# Mutating a nanobody against a Chloroflexota PIN domain-containing protein

The starting design was a 126-residue nanobody (VHH) positioned against a PIN domain-containing protein from Chloroflexota. Every structure and binding outcome reported here was computed, not measured. Residues are numbered sequentially along each chain, without an antibody numbering scheme.

Target sequence: MACSRFGTKSLRDVNCLAIQPIFSAKLARLGLGNLANQVVVDTSLVVKWLIEESDSDKANQLARLWVRNNVEPVAPYLLPIEVANVLYQRVRRSQLSSEFAGLRMDDFFDYGLQFIQPVGLHRRAIELATQSQQGAAYDAHCLALAELLGCEYWTADERFYNAVSPAYPQVRLLSTFTG

Starting nanobody sequence: QVQLVESGGGLVQAGGSLRLSCAVSGRSLSNYSVGWFRQAPGKEREFVATILWNNGRTLYADSVKGRFTISRDTAKNMVFLQMNSLKIEDTALYYCAVGRRGFWFLLGEEIAYSYWGQGTQVTVSS

Computed backbone of the complex, before any changes:
């Protein structure tokens, strides 16, 4: 749970890092034991697991690698809403029934992705979007999350990848995955 | 501690039927899948069927689809494999396995399963 602005003044004066789940995970990674690595995923990649597409085999192989190596996929809180919207757009185009899209949304939650929002995520996402001259800050949230966690961000969005990867090598493109 | 106890194996003639049972203790199966794997002599262990505990969704290996049915009894924490129209190639040691739910495309693979039983032998004679 991110810091709340409602009903508390101390959030402006207090370091929220001590109470955030991501801060606890960072402490665990820094010396409390051998913890699994993390990886940030976005909607473009998740869709490859939910709907069969030409690069779904690569996406499945990538997920297998993460499971084998105890790598935990994580994402910003917006991801479920974005996934639902992508599924709904397929319903609008008569590519899926509404019922079938609901079953795919159930599959998405079965993946067990952890949704996290460390302190400073949104501010950093705005900065990264600005530095990369993006038309919106949505994709920059995944990059910001990966930066704050010190991990990779895997995407199937080639346009975003091309825009940011020269400056942010933690961004990885699904099409470059070879196994 | 999680314990899985398989039962119901035995000798059966080709074309016959057997029902395997797996009793799971020591863990709530919410957010878990329970599956069956088998290993014939000299072969790699292979996927047979799995069931997601919460909603009962199932996945079957192509080689058993239409002949085998996996089911669960949530009150008894048990999983069953009804095996009909048995073939000689179904002869194997059958293992029950428990794994956390996750990517559905991995539920047919051993990597998805963390807890394994000792197995029950099924022998199909001609």
């Amino acid at each position: 749970m991110a810091c709340s602005r409602f009903g508390t003044k101390s959030l402006r004066d207090v370091n929220c890092l001590a109470i955030q789940p991501i801060f606890s995970a960072k402490l665990a990674r820094l010396g409390l034991g051998n913890l699994a690595n993390q990886v940030v995923v976005d909607t473009s990649l998740v869709v490859k697991w939910l709907i069969e597409e030409s690069d779904s085999d690569k996406a499945n192989q990538l997920a297998r690698l993460w499971v084998r190596n105890n790598v935990e996929p994580v994402a910003p809180y917006l991801l479920p809403i974005e996934v639902a919207n992508v599924l709904y757009q397929r319903v609008r185009r008569s590519q899926l029934s509404s019922e079938f899209a609901g079953l795919r949304m159930d599959d998405f939650f079965d993946y067990g992705l952890q949704f996290i929002q460390p302190v400073g995520l949104h501010r950093r996402a705005i900065e990264l979007a600005t530095q990369s001259q993006q038309g919106a800050a949505y994709d920059a949230h995944c990059l910001a999350l990966a930066e704050l966690l010190g991990c990779e961000y895997w995407t199937a969005d080639e346009r975003f990848y091309n825009a940011v990867s020269p400056a942010y090598p933690q961004v990885r493109l699904l099409s470059t995955f070879t196994g | 501690q999680v314990q899985l106890v398989e039962s119901g194996g035995g000798l059966v003639q080709a074309g016959g039927s057997l029902r395997l049972s797996c009793a799971v203790s020591g863990r709530s199966l919410s957010n878990y899948s329970v599956g069956w794997f088998r290993q014939a002599p000299g072969k790699e262990r292979e996927f047979v069927a799995t069931i997601l505990w919460n909603n009962g969704r199932t996945l079957y290996a192509d080689s058993v689809k239409g002949r085998f049915t996996i089911s669960r009894d949530t009150a008894k924490n048990m999983v069953f494999l009804q095996m009909n129209s048995l073939k000689i190639e179904d002869t194997a040691l059958y293992y029950c396995a428990v794994g956390r739910r996750g990517f559905w495309f991995l539920l047919g693979e051993e990597i998805a399963y963390s807890y394994w039983g000792q197995g029950t032998q099924v022998t199909v004679s001609s």

The nanobody sat on a largely helical surface, mainly through CDR3. Its Phe103 packed against target Trp49, Ala63, Val67 and Tyr111, and its Phe105 against target Trp49, Asn60 and Ala63. Binder Leu106 lay on target Arg64 and Val67, and binder Ile111 on target Val67 and Arg68. Three salt bridges joined binder Arg57, Arg101 and Glu109 to target Asp107, Asp110 and Arg64, respectively. Arg57, in CDR2, also lay near the like-charged target Arg104.

Each step mutated the current lead, initially this design, and was compared with it.

## 1. F103V+W104V

Predicted affinity after F103V+W104V was reduced. Of the four target residues that binder Phe103 had covered, valine reached only Tyr111. Its CDR3 neighbor Val104 also packed there, replacing a tryptophan with only marginal contacts. The pose shifted, and binder Arg101 lost its salt bridge. Two small side chains probably could not cover this hydrophobic surface, and the starting design was retained.

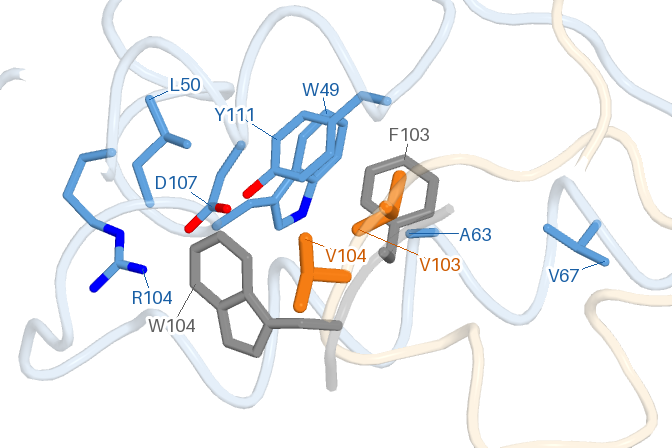
F103V+W104V near target Trp49, Ala63, Val67 and Tyr111, with old side chains in gray, new ones in orange and target residues in blue. Only one of the repeated predictions is pictured each time, with dashes for its possible hydrogen bonds; some don't hold up in repeat predictions, and the text doesn't count them.

## 2. W104Q+F105Q+I111N

Relative to the current lead, W104Q+F105Q+I111N gave a poorer predicted binder. In CDR3, Gln104 rested on target Asp107, while Gln105 hydrogen-bonded to target Asn60 but gave up phenylalanine's packing on Trp49 and Ala63. Binder Asn111 only grazed target Val67 and Arg68. New polar contacts, including a salt bridge from binder Arg100 to target Glu72, apparently did not repay the lost hydrophobic packing. The variant was dropped.

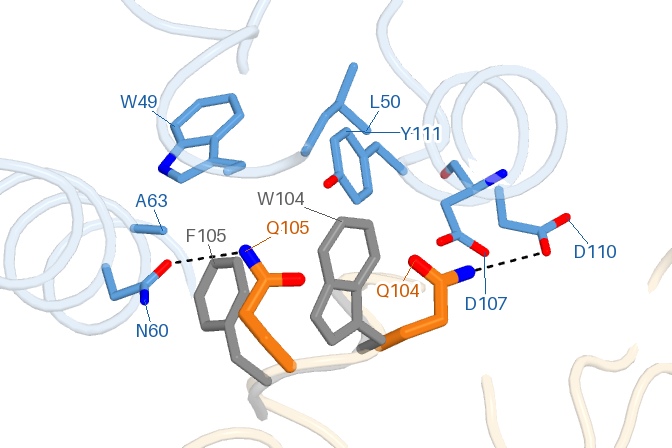
F105Q and W104Q beside target Trp49, Asn60, Ala63 and Asp107.

## 3. R57H+G102F

Checked in silico, R57H+G102F made little difference to binding. Binder His57 exchanged arginine's salt bridge to target Asp107, and its proximity to Arg104, for a hydrogen bond to Asp110. In CDR3, Phe102 reached target Glu72 and Pro73, which glycine had not. The pose shifted and binder Arg101 lost its salt bridge, so gains and losses may have cancelled. Neither mutation was kept.

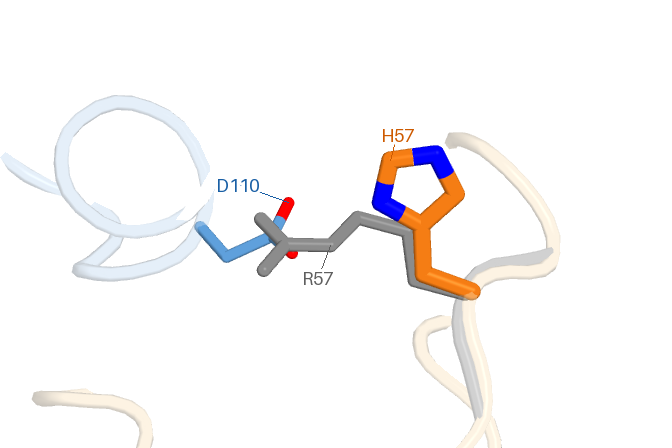
R57H beside target Asp110, with the old binder laid onto the new pose.

## 4. R57K+F103Y+E109T

R57K+F103Y+E109T was flagged for a large fall in predicted affinity. No reliable pose emerged, so new contacts could not be assigned. The mutations altered both salt bridges from binder positions 57 and 109 and added a hydroxyl to the ring on target Ala63 and Val67. Their effects could not be separated, and all were discarded.

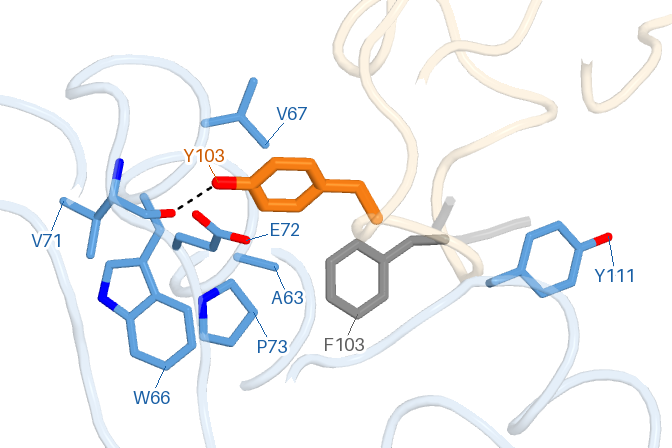
F103Y with target Ala63, Trp66, Val67, Val71 and Pro73.

## 5. I111L

With I111L, the complex was expected to be about as stable as before. The CDR3 leucine packed on target Val67 and Arg68 just as isoleucine had, consistent with their similar size and hydrophobicity. A hydrogen bond appeared between binder Asn55 and target Asp110 without evident benefit. The current lead stayed in place.

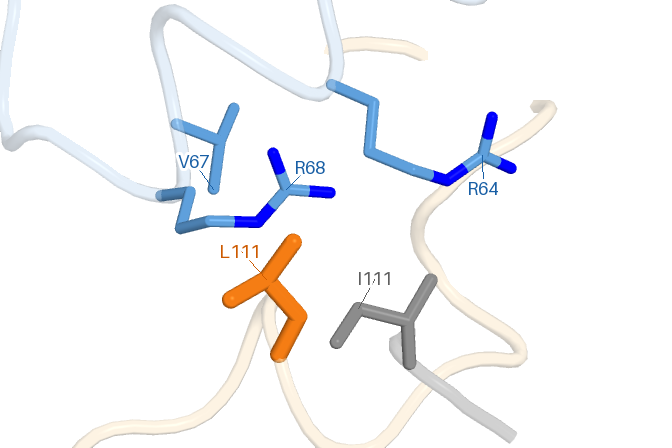
I111L against target Arg64, Val67 and Arg68.

## 6. F103Y

The F103Y variant's predicted engagement with the target weakened. Tyrosine kept target Ala63 and Val67, reached Pro73 and hydrogen-bonded to the Val71 backbone, but left Trp49 and Tyr111. The pose shifted, costing binder Arg101 its salt bridge and binder Leu106 its packing on target Val67. Satisfying the hydroxyl may have drawn the ring away from its aromatic partners. Phenylalanine was retained.

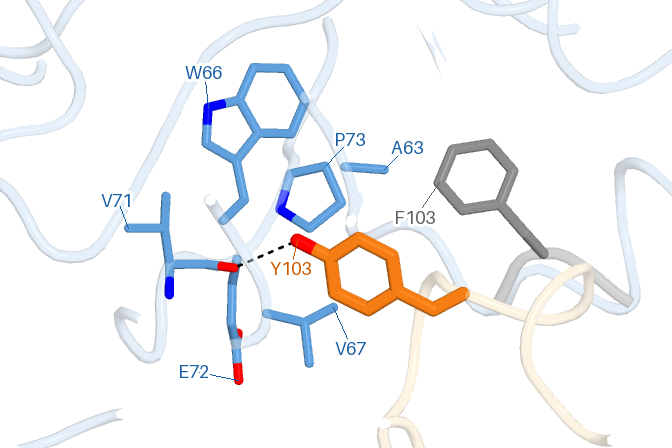
F103Y near target Val67, Val71 and Pro73, with the old binder laid onto the new pose.

## 7. F105I+E109S

Predicted affinity after F105I+E109S was sharply reduced, and the complex could not be placed with confidence. The pair removed the CDR3 ring lying on target Trp49, Asn60 and Ala63, along with the charge that paired with target Arg64. Either loss could have mattered, and neither mutation was carried forward.

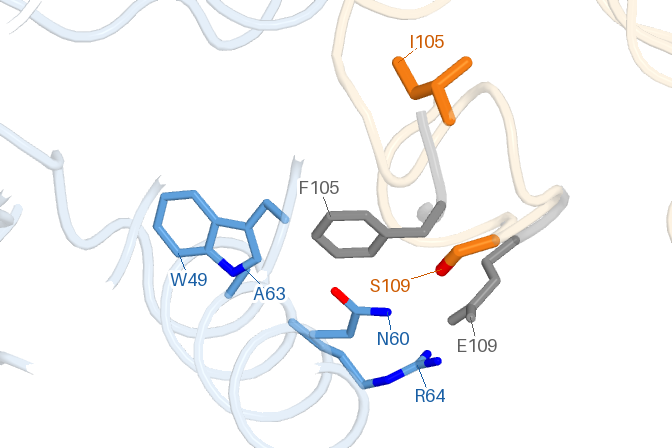
F105I+E109S near target Trp49, Asn60, Ala63 and Arg64, with the variant laid onto the earlier design's pose.

## 8. R101G+G102D

R101G+G102D made the nanobody a poorer binder than the current lead in the model. Binder Gly101 could not replace arginine's packing and salt bridge with target Asp110, and binder Asp102 made only glancing contacts. Binder Phe103 gained target Trp66 and Pro73 but lost Tyr111. A new negative charge near target Asp110 may also have been unfavorable. The pair was rejected.

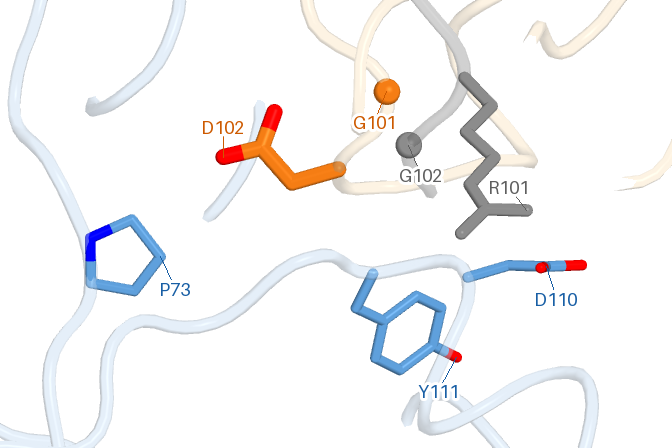
G102D and R101G near target Pro73, Asp110 and Tyr111.

## 9. G102L+I111L

In silico, G102L+I111L looked like an upgrade in binding. Binder Leu102 packed on target Pro73, where glycine had offered no side chain, and binder Leu111 kept target Val67 but not Arg68. Binder Phe103 added target Trp66 and Pro73, binder Asn55 hydrogen-bonded to target Asp110, and binder Arg57 no longer lay close to target Arg104. Because I111L alone had been neutral, the gain probably depended on Leu102 extending the hydrophobic contact. This variant became the current lead.

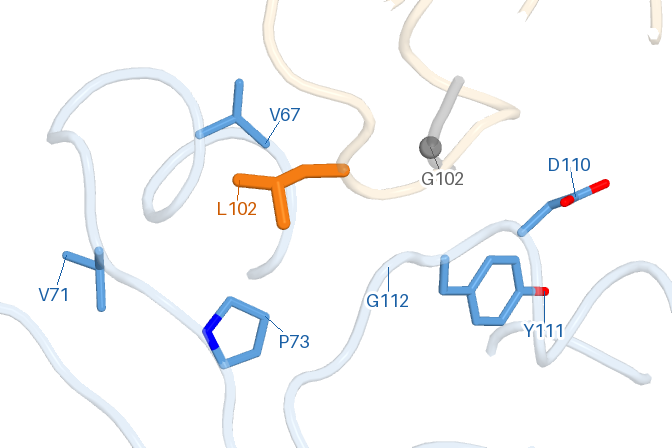
G102L among target Val67, Val71, Pro73 and Tyr111.

## 10. R57I

R57I registered a drop in computed affinity. In the current lead, this CDR2 arginine bridged both target Asp107 and Asp110, whereas isoleucine merely brushed Asp110. Binder Phe103 also lost its packing on target Trp66 and Tyr111. A short, nonpolar side chain appeared ill-suited to this acidic patch, and Arg57 was kept.

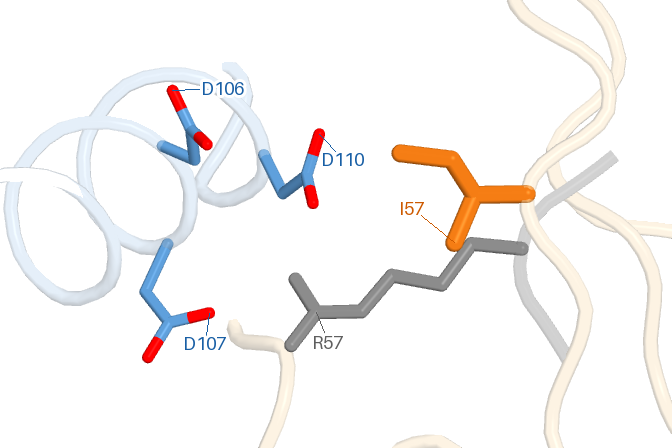
R57I facing target Asp106, Asp107 and Asp110.

## 11. L52F+R101K+F105Y

With L52F+R101K+F105Y, the complex was predicted to be far less stable, and no dependable pose was found. Binder Leu52, in CDR2, and Arg101 had both contacted target Asp110, while binder Phe105 had packed on target Trp49, Asn60 and Tyr111. Crowding or a poorly accommodated hydroxyl was possible, but without new contacts the cause remained open. The current lead was unchanged.

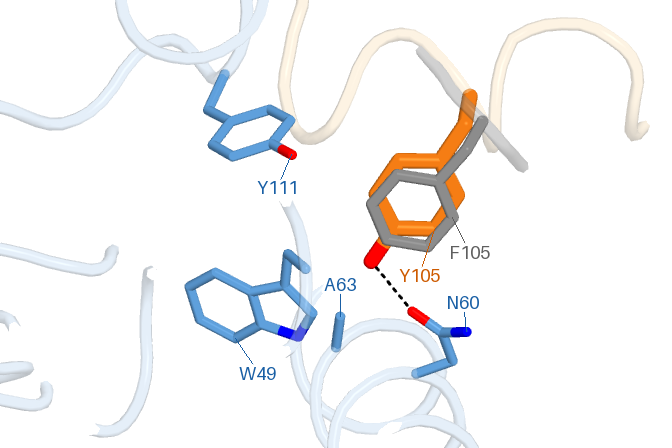
F105Y with target Trp49, Asn60, Ala63 and Tyr111.

## 12. R101Q

The R101Q variant was predicted to engage the target more strongly. The CDR3 glutamine traded arginine's salt bridge with target Asp110 for a hydrogen bond to that residue's backbone, and binder Trp104 lost a backbone hydrogen bond to the same aspartate. These contacts did not fully explain the gain. With binder Arg57 already paired to Asp110, a second positive charge may have been unnecessary. R101Q joined the current lead.

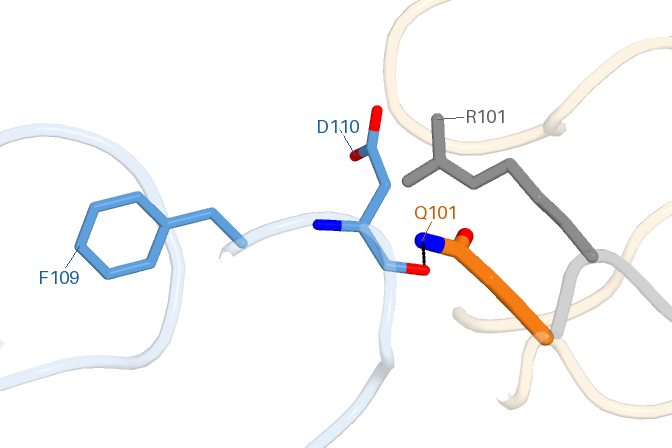
R101Q beside target Phe109 and Asp110.

## 13. S28D+Y32D+S33A

Computed affinity after S28D+Y32D+S33A was improved. None of these CDR1 positions touched the target consistently, before or after mutation. Elsewhere, binder Arg100 gained a hydrogen bond to the backbone of target Gly112, while binder Leu102 lost its packing on that glycine. An indirect effect on CDR3 was possible, but the contacts did not establish a cause. All three mutations were carried forward.

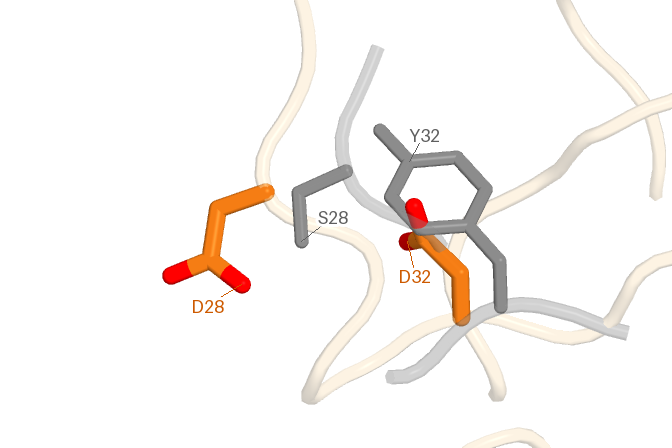
S28D and Y32D, with no target residue close enough to be drawn.

## 14. L102H+L111I+A112G

Against the current lead, L102H+L111I+A112G yielded a weaker predicted binder. Binder His102 kept target Val67 but lost Pro73, and binder Ile111 only skimmed the Val67 that leucine had packed against. Binder position 112 remained marginal. The backbone hydrogen bond between binder Phe103 and target Tyr111 disappeared, as did some packing by binder Trp104 and Phe105. The combination seemed to loosen CDR3 and was set aside.

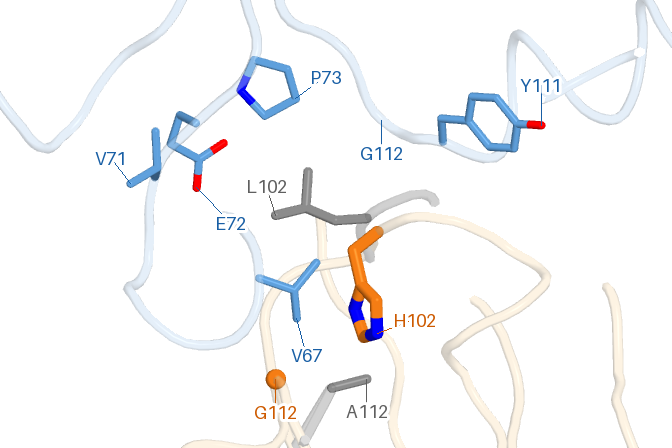
L102H and A112G, shown with target Val67, Pro73 and Tyr111.

## 15. F103L+F105K

Evaluated in silico, F103L+F105K was a major downgrade in binding. Binder Leu103 held target Trp49, Ala63 and Tyr111 but no longer covered Trp66, Val67 or Pro73. Binder Lys105 hydrogen-bonded to the target Trp49 backbone, yet reproduced none of phenylalanine's packing. Shrinking one side chain and charging the other probably left much of the hydrophobic surface poorly covered. Both phenylalanines were retained.

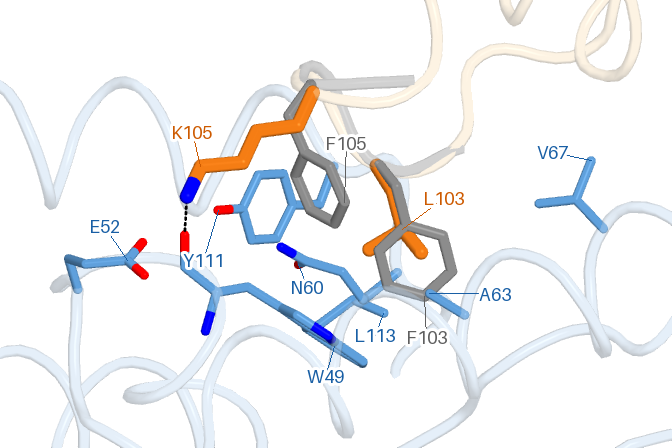
F103L+F105K near target Trp49, Asn60, Ala63, Val67 and Tyr111.

## 16. W104A

W104A was marked by a steep decline in predicted affinity. Binder Trp104 had packed on target Asp110 and Tyr111, whereas alanine made no lasting contact. Binder Leu102 lost target Val67, and binder Phe105 lost target Trp49, while binder Leu106 and Leu107 picked up new contacts. Although peripheral in the starting design, the tryptophan now appeared to help seat the whole loop, and it was kept.

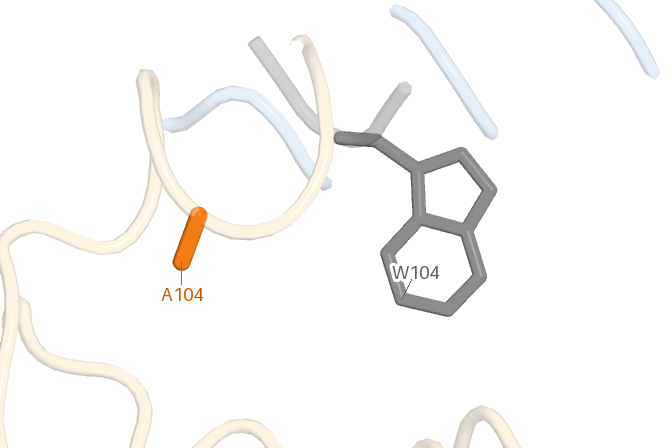
W104A with the old binder laid onto the new pose and no target residue close enough to be drawn.

## 17. L102R

With L102R, the modelled complex was about as stable as before. The CDR3 arginine kept target Val67 and gave up Pro73, adding a salt bridge to Glu72 and hydrogen bonds to Asn70 and the Val71 backbone. Binder Arg100 lost its hydrogen bond to target Gly112. The polar gains may only have offset these losses and the cost of shedding water, so Leu102 stayed.

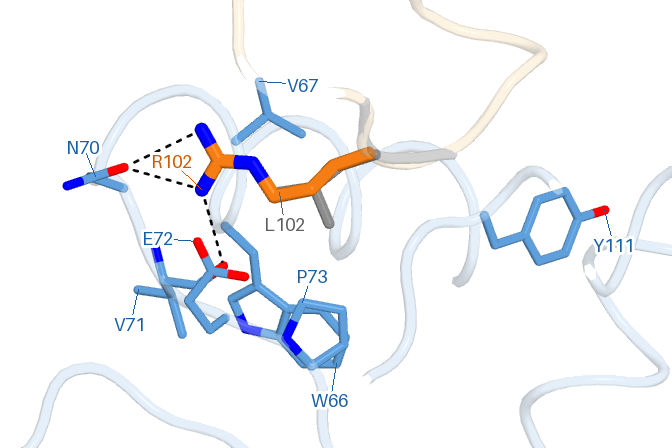
L102R with target Val67, Asn70, Val71, Glu72 and Pro73.

## The final design and what the target favors

The best design came from step 13 and carried S28D+Y32D+S33A+R101Q+G102L+I111L. Its predicted binding was far better than that of the starting design, and its interface was modelled with confidence.

Final nanobody sequence: QVQLVESGGGLVQAGGSLRLSCAVSGRDLSNDAVGWFRQAPGKEREFVATILWNNGRTLYADSVKGRFTISRDTAKNMVFLQMNSLKIEDTALYYCAVGRQLFWFLLGEELAYSYWGQGTQVTVSS

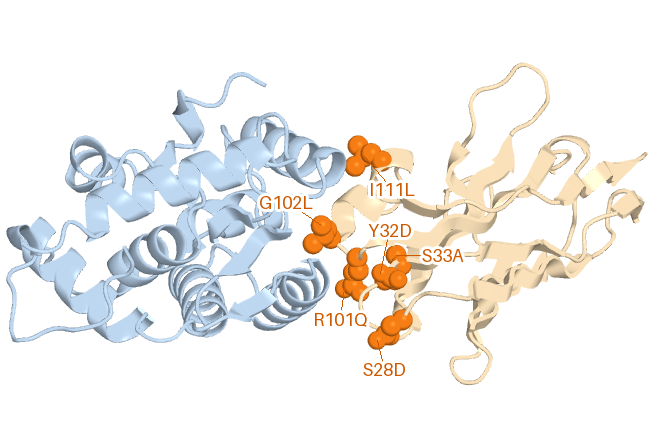
The whole final complex, with the target in pale blue, the binder in pale orange and side chains that differ from the start as orange spheres.

The predictions favored an aromatic CDR3 core on the target surface formed by Trp49, Ala63, Trp66, Val67, Pro73 and Tyr111. Binder Phe103 contacted all six, flanked by Trp104 on target Asp110 and Tyr111 and by Phe105 on target Trp49, Asn60, Ala63 and Tyr111. Every variant that altered one of these rings fared worse, although only F103Y and W104A were tested singly. Binder leucines 102, 106 and 111 completed the packing around target Val67, and position 102 also tolerated arginine, which reached the polar edge.

Around this core, the models favored arginine at binder position 57, facing target Asp107 and Asp110, and neutral glutamine at 101, bonded to the Asp110 backbone. Binder Leu52 and Asn55 also met that aspartate. Binder Arg100 and Glu109 paired with target Glu72 and Arg64, respectively, though neither was tested alone, and the CDR1 mutations helped as a group for reasons that remained unclear. The predictions argued against shrinking the aromatic side chains, trading their packing for hydrogen bonds, or placing a nonpolar residue at binder position 57 against the acidic patch.